Shaping a nanobody against a DUF411 domain-containing protein

The target was a DUF411 domain-containing protein with this sequence: MINKYLKIAVVMLLSPAFANANEHNHADNHDVTPLELIVYKTPTCGCCKKWITHIEDKGIVAHSKDFRNIGNIKTKYGIKPNYRSCHTAVSRNGFAFEGHIPAKFIQQFLSEEHPNAIGLSVPAMPVGSPGMEVDDRFMPYNVLILFKDGTSKVYAKVKTYEEQF

The starting nanobody, numbered sequentially along its chain, was: EVQLVESGGGLVQTGDSLRLSCAASGSTFSEYPTAWFRQAPGKQRELVARVLAPGTTIYADFAKVRFTISRDTAKQTVYLQMSSLRPEDTAVYYCAVDFFLDDYWGQGTQVTVSS

Predicted starting complex, target first:
Amino acid sequence: MINKYLKIAVVMLLSPAFANANEHNHADNHDVTPLELIVYKTPTCGCCKKWITHIEDKGIVAHSKDFRNIGNIKTKYGIKPNYRSCHTAVSRNGFAFEGHIPAKFIQQFLSEEHPNAIGLSVPAMPVGSPGMEVDDRFMPYNVLILFKDGTSKVYAKVKTYEEQF
Amino acid sequence: EVQLVESGGGLVQTGDSLRLSCAASGSTFSEYPTAWFRQAPGKQRELVARVLAPGTTIYADFAKVRFTISRDTAKQTVYLQMSSLRPEDTAVYYCAVDFFLDDYWGQGTQVTVSS
């Protein structure tokens, strides 16, 4: 008598809800054309190459373009000096992704509507950001959303290394 | 292959307004970022204005107040409305489309502003 009711309750409570929550992550694999980015960097940027590995591991197709100086690229995409990093990635529809941004935030941003945004930035190169790993050190940082008027807001706070994945 | 056709350049006087047009085939201006660049004699080509595929606009500092980029996706045309023109705006103006891996450029249209 008890086993009969426990079977019904356990099946109803545990399986369908958690499967549906995880289905959001799997839907990206079934119905989405792979995201492509052009990554502008200098030829010798080691941390840029590591960042490219990170985004490729997350299913983004990276097309690197190497230039001795990418300052003109940053200007073309409206990246003000305060928001700059070592590399600039750009999407097909023209958004810019400046610096060591975790891939999940790029993917999230591109699935959203941002009528006044120009893209995202992680300024400088925070220790522990993707491609900037140094042993077990991690410095918390913000992912900024950049707007066409030159202002920014916090898009995401990254408090731990694990939140980047 | 996309072909870009620019028009609307010419000789004008200081203080005049001028509207440049850039027409393209297909759905180019609804799918891809588009920009106006200019090149004055002896200078490097510089961005004037840019519109992203979703519609966000970016302007060079010199253009923010006096110039407006717009597009008509039904006509597949991008415009540069220029007002309060100055002699330093004299340049060849180029329409460009960012096809992601390749950029396509028009032939350019001359704008000459006399004092």

All structures and outcomes here were computed by a prediction model rather than measured, and may not reflect real binding.

In the first round, Ala53Val/Tyr104Lys was predicted to benefit binding, and it became the baseline. Like alanine, Val53 in CDR2 rested against the target's Asn93 and made a backbone hydrogen bond with it. Neither residue at CDR3 position 104 held a steady contact, so the contacts did not explain the gain.

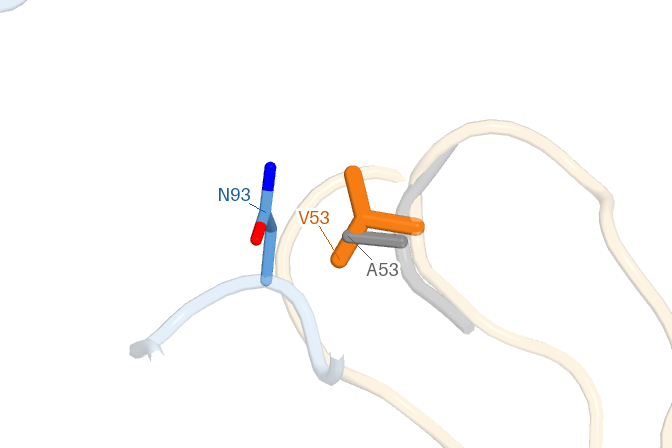
Ala53Val beside the target's Asn93, with the old side chain gray, the new one orange and the target blue. Each close-up shows one of several predicted models, with close polar atoms joined by dashes; the discussion ignores those that don't recur across predictions.

As a variant of that baseline, Pro33Glu/Thr56Asn was expected to be a much weaker binder. The model could not place it reliably. Pro33 in CDR1 had lain against the target's Asn93 and Gly94, while Thr56 in CDR2 had hydrogen-bonded to the target's backbone at Pro115 and Ala117. Either swap could have disturbed that fit.

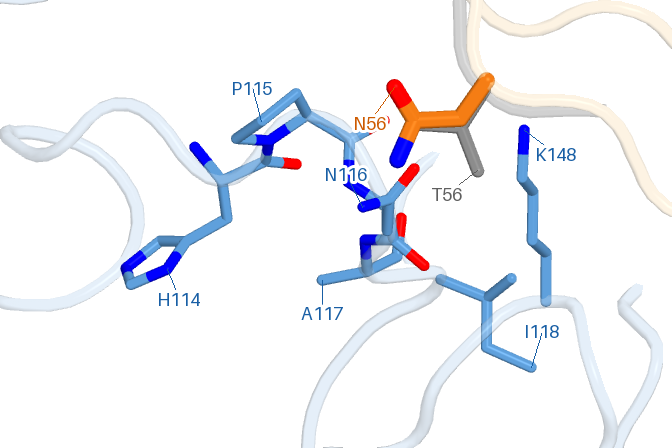
Thr56Asn overlaid on the baseline pose, near target residues His114 to Ile118 and Lys148.

The Thr56Val/Asp98Met/Leu101Tyr variant was predicted to bind far worse, and had no dependable pose. Valine lacked Thr56's hydroxyl, and methionine could not reproduce the hydrogen bond from CDR3's Asp98 to the target's Tyr77. Tyrosine added bulk where Leu101 had met the target's Ile38 and His63. All three were plausible culprits.

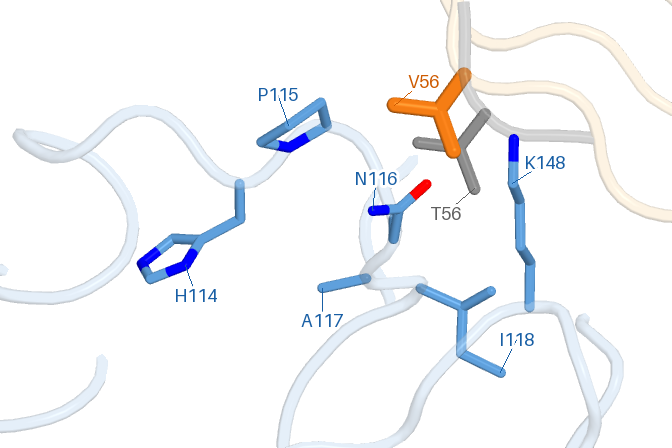
Thr56Val near target residues His114 to Ile118 and Lys148.

Thr57Gln/Phe99Leu/Phe100Ala left the nanobody a far weaker binder in the prediction. Phe100 in CDR3 had nestled among the target's Glu36, Leu37, Ile38, His63, Ser91 and Arg92, whereas alanine only grazed Ile38. Losing the ring was a likely cost, though it was not tested alone. The nanobody's positions 57 and 99 had little contact before or after.

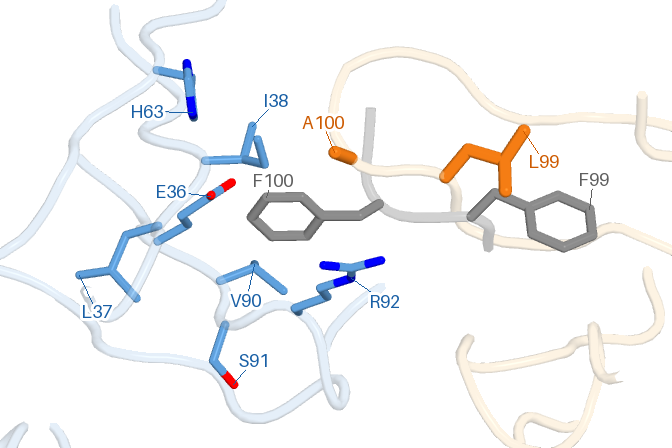
Phe100Ala and Phe99Leu with the target's Glu36 to Ile38, His63 and Val90 to Arg92.

For predicted binding, Pro33Asn/Arg50Glu/Leu101Phe was highly detrimental. Arg50 in CDR2 had sat against the target's Lys76, so reversing its charge looked attractive on paper. But the variant also replaced the nanobody's Pro33 and enlarged its Leu101, and with no trustworthy pose the effects could not be separated.

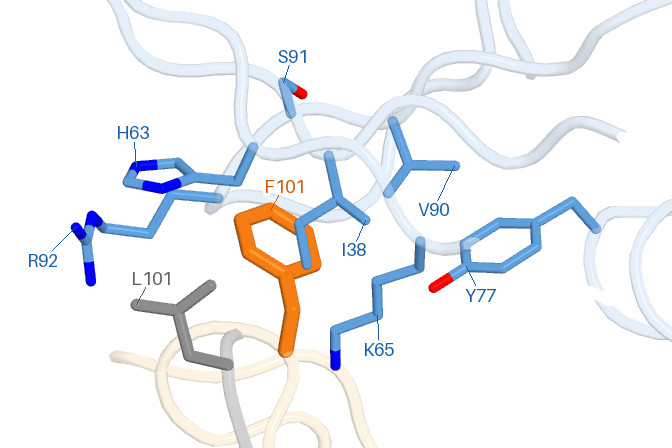
Leu101Phe overlaid on the baseline pose, near the target's Ile38, His63 and Lys65.

Next came Asp103Phe, modelled as a much weaker binder than the baseline. Asp103 in CDR3 had formed a salt bridge with Lys76, on a helix of the target. Phenylalanine still touched that lysine but offered no opposite charge, which suggested that the charge mattered more than packing here.

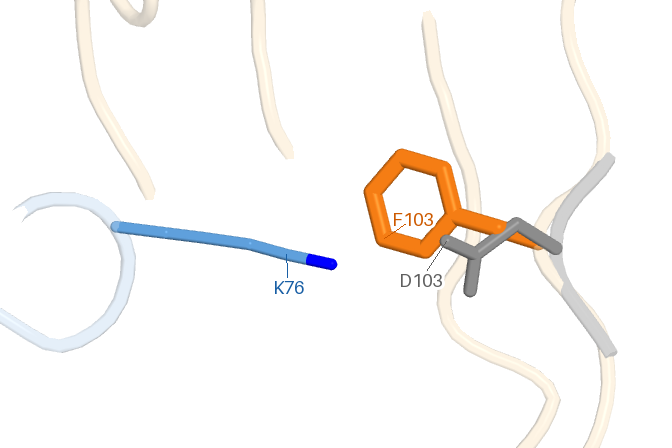
Asp103Phe beside the target's Lys76.

The Thr57Gln variant was predicted to bind worse. Both side chains at this CDR2 position merely brushed the target's Lys148. The nanobody's Arg50 shifted its packing from the target's Lys76 to Tyr77, but the contacts gave no clear reason for the drop.

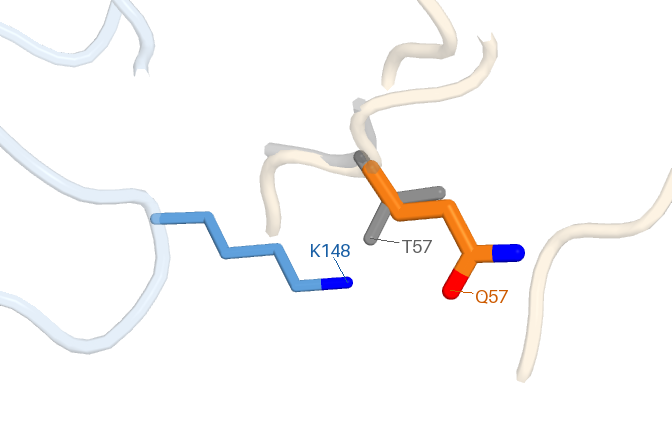
Thr57Gln near the target's Lys148.

Pro54Thr left the nanobody with far weaker predicted binding and no reliable placement. Pro54 had rested on the target's Phe95. Proline restricts the backbone and presents a nonpolar ring, so threonine may have both loosened CDR2 and made a poorer partner for that aromatic side chain.

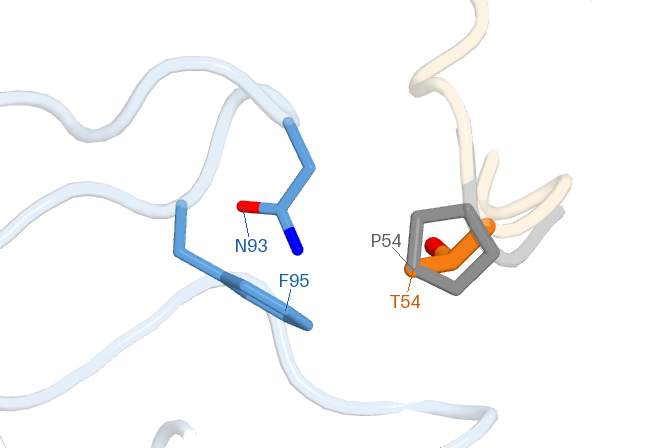
Pro54Thr with the target's Asn93 and Phe95.

As far as binding went, Pro33Ala/Leu52Phe was predicted to be very harmful. The model found no convincing pose. The nanobody's Pro33 and CDR2's Leu52 had together covered the target's Asn93, Gly94 and Phe95. Alanine may have covered too little, or phenylalanine may have been too bulky so close to the target's backbone.

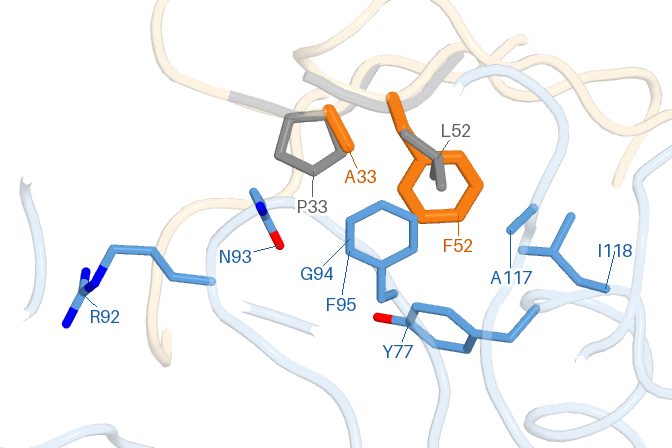
Leu52Phe and Pro33Ala overlaid on the baseline pose, near the target's Arg92 to Phe95.

Against the same baseline, Ile58Phe was computed to be a far weaker binder. Ile58 in CDR2 had spanned the target's Tyr77 and Ile118. The phenyl ring lay along Lys76, Tyr77 and Gly78 instead, giving up Ile118. The site seemed to prefer a compact hydrophobic side chain that could reach both Tyr77 and Ile118.

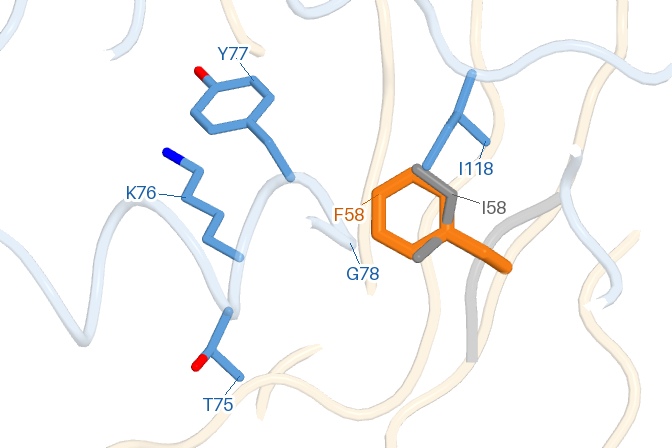
Ile58Phe with the target's Thr75 to Gly78 and Ile118.

The Arg50Ser/Leu52Arg/Thr57Asn variant was expected to bind much worse, and its position on the target was uncertain. It shortened the nanobody's Arg50 beside the target's Lys76, altered the lightly engaged Thr57, and put a charge where leucine had covered the target's Gly94 and Phe95. Burying that charge could have been costly, though no swap was isolated.

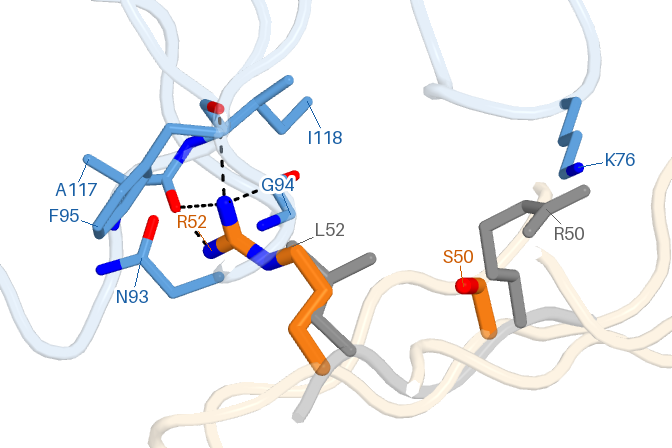
Leu52Arg and Arg50Ser near the target's Lys76, Gly94 and Phe95.

Leu52Ile made the nanobody a far stronger predicted binder and became the new baseline. Isoleucine kept the same target partners, Gly94 and Phe95, but its neighbors adjusted. The nanobody's Arg50, Pro54 and Thr56 gained packing against the target's Tyr77, Asn93 and Ala117 respectively, while Thr56 lost its hydrogen bond to Pro115. Branching closer to the backbone may have seated CDR2 more snugly without adding bulk.

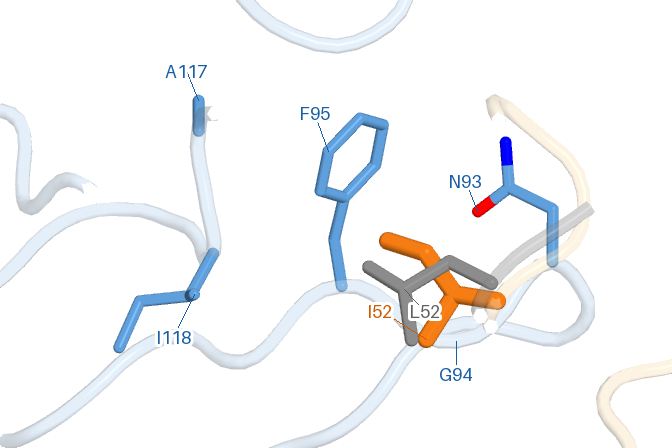
Leu52Ile with the target's Asn93, Gly94, Phe95, Ala117 and Ile118.

In terms of modelled binding, Pro54Thr/Phe100Arg/Leu101Trp was strongly detrimental. Trp101 spread over much of the patch that the nanobody's Phe100 had occupied, while Arg100 lost that packing and sat near the target's like-charged Arg92. Thr54 kept the target's Phe95 but lost Asn93. Repulsion may have contributed, but Pro54Thr had already fared badly alone.

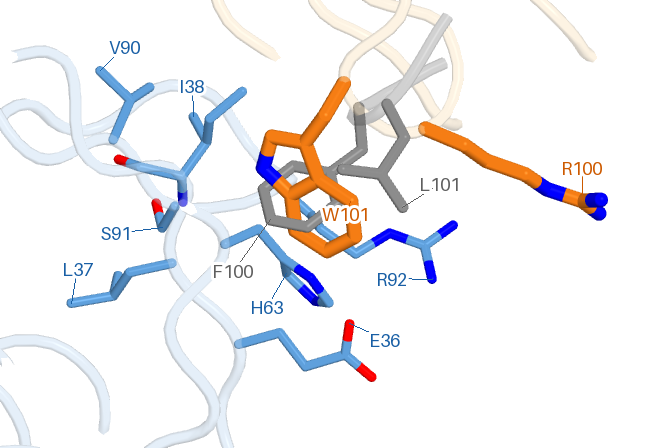
Leu101Trp and Phe100Arg with the target's Glu36 to Ile38, His63 and Arg92.

As a variant of the baseline, Phe99Lys/Asp103Glu/Lys104Tyr was expected to bind more strongly. It was carried forward, restoring the original Tyr104. In the Ile52 design, Asp103 had only skimmed the target's Lys76. The longer Glu103 formed a salt bridge with it, and so did the nanobody's Asp98. Those pairs plausibly explained the gain, since positions 99 and 104 made no steady contact, but the swaps were only tested together.

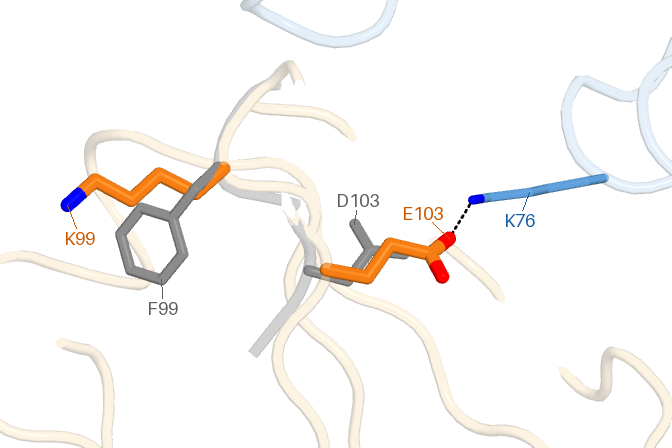
Asp103Glu and Phe99Lys with the target's Lys76.

The Thr56Ser variant was predicted to bind about equally well, so the baseline stayed. Serine kept the hydrogen bond to the target's Ala117 backbone and added one to Pro115, but gave up packing on Asn116, Ala117 and Ile118. Elsewhere, the nanobody's Asp61 lost its salt bridge to the target's Lys80. Gains and losses may have cancelled, with the shared hydroxyl preserving the backbone contact.

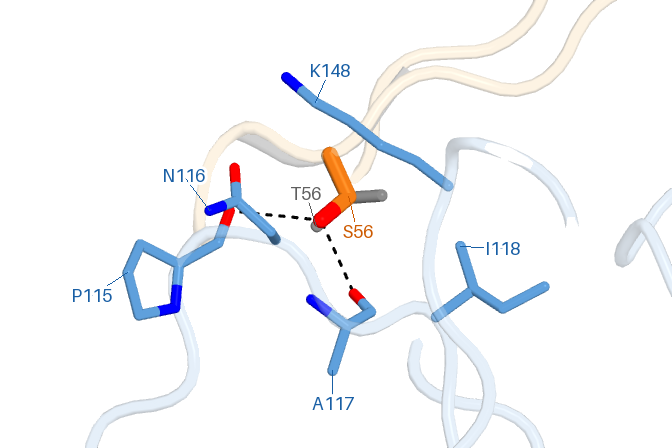
Thr56Ser near the target's Pro115 to Ile118 and Lys148.

Pro33Tyr/Arg50Tyr/Phe100Leu left the nanobody a much weaker binder by prediction, without a credible pose. Tyrosines replaced the compact Pro33, which had faced the target's Asn93 and Gly94, and the flexible Arg50, which had faced Lys76 and Tyr77. Leucine removed Phe100's broadly packed ring. Any of these could have spoiled the fit.

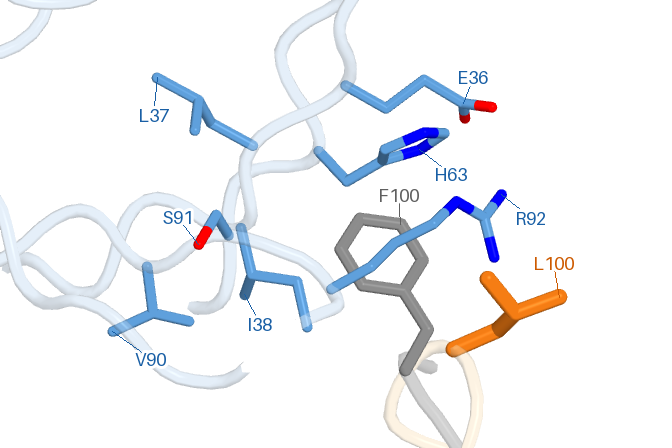
Phe100Leu overlaid on the baseline pose, near the target's Glu36 to Ile38, His63 and Val90 to Arg92.

The best design overall carried Leu52Ile/Ala53Val/Phe99Lys/Asp103Glu. It had a confidently modelled interface and was predicted to bind far better than the starting nanobody.

Its sequence was: EVQLVESGGGLVQTGDSLRLSCAASGSTFSEYPTAWFRQAPGKQRELVARVIVPGTTIYADFAKVRFTISRDTAKQTVYLQMSSLRPEDTAVYYCAVDKFLDEYWGQGTQVTVSS

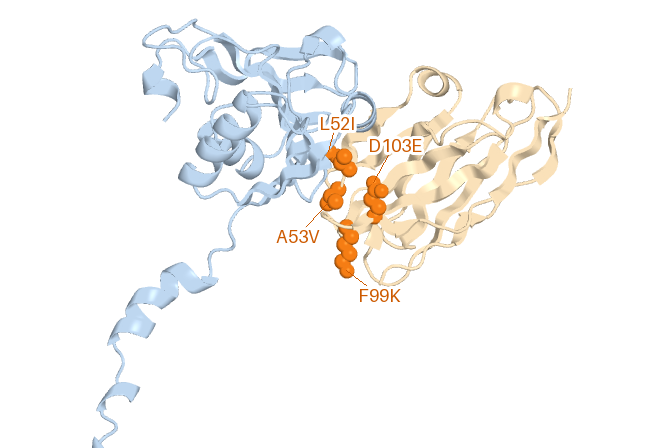
The final complex, with the target pale blue, the nanobody pale orange and side chains that differ from the start as orange spheres.

The predictions favored compact, nonpolar side chains against the target's Asn93 to Phe95: the nanobody's Pro33, Val53, Pro54 and especially Ile52. They also favored isoleucine at nanobody position 58, spanning the target's Tyr77 and Ile118, and a small hydroxyl-bearing residue at 56, facing the backbone of Ala117. In CDR3, acids at 98 and 103 paired with the target's Lys76, while Phe100 and Leu101 covered the patch around its Ile38 and His63.

The clearest things to avoid were phenylalanine at nanobody positions 58 or 103, threonine at 54 and, less severely, glutamine at 57. Every variant that replaced the nanobody's Pro33, Arg50, Phe100 or Leu101 also fared far worse in the predictions, though always with other swaps present, so the case for keeping those residues was more tentative.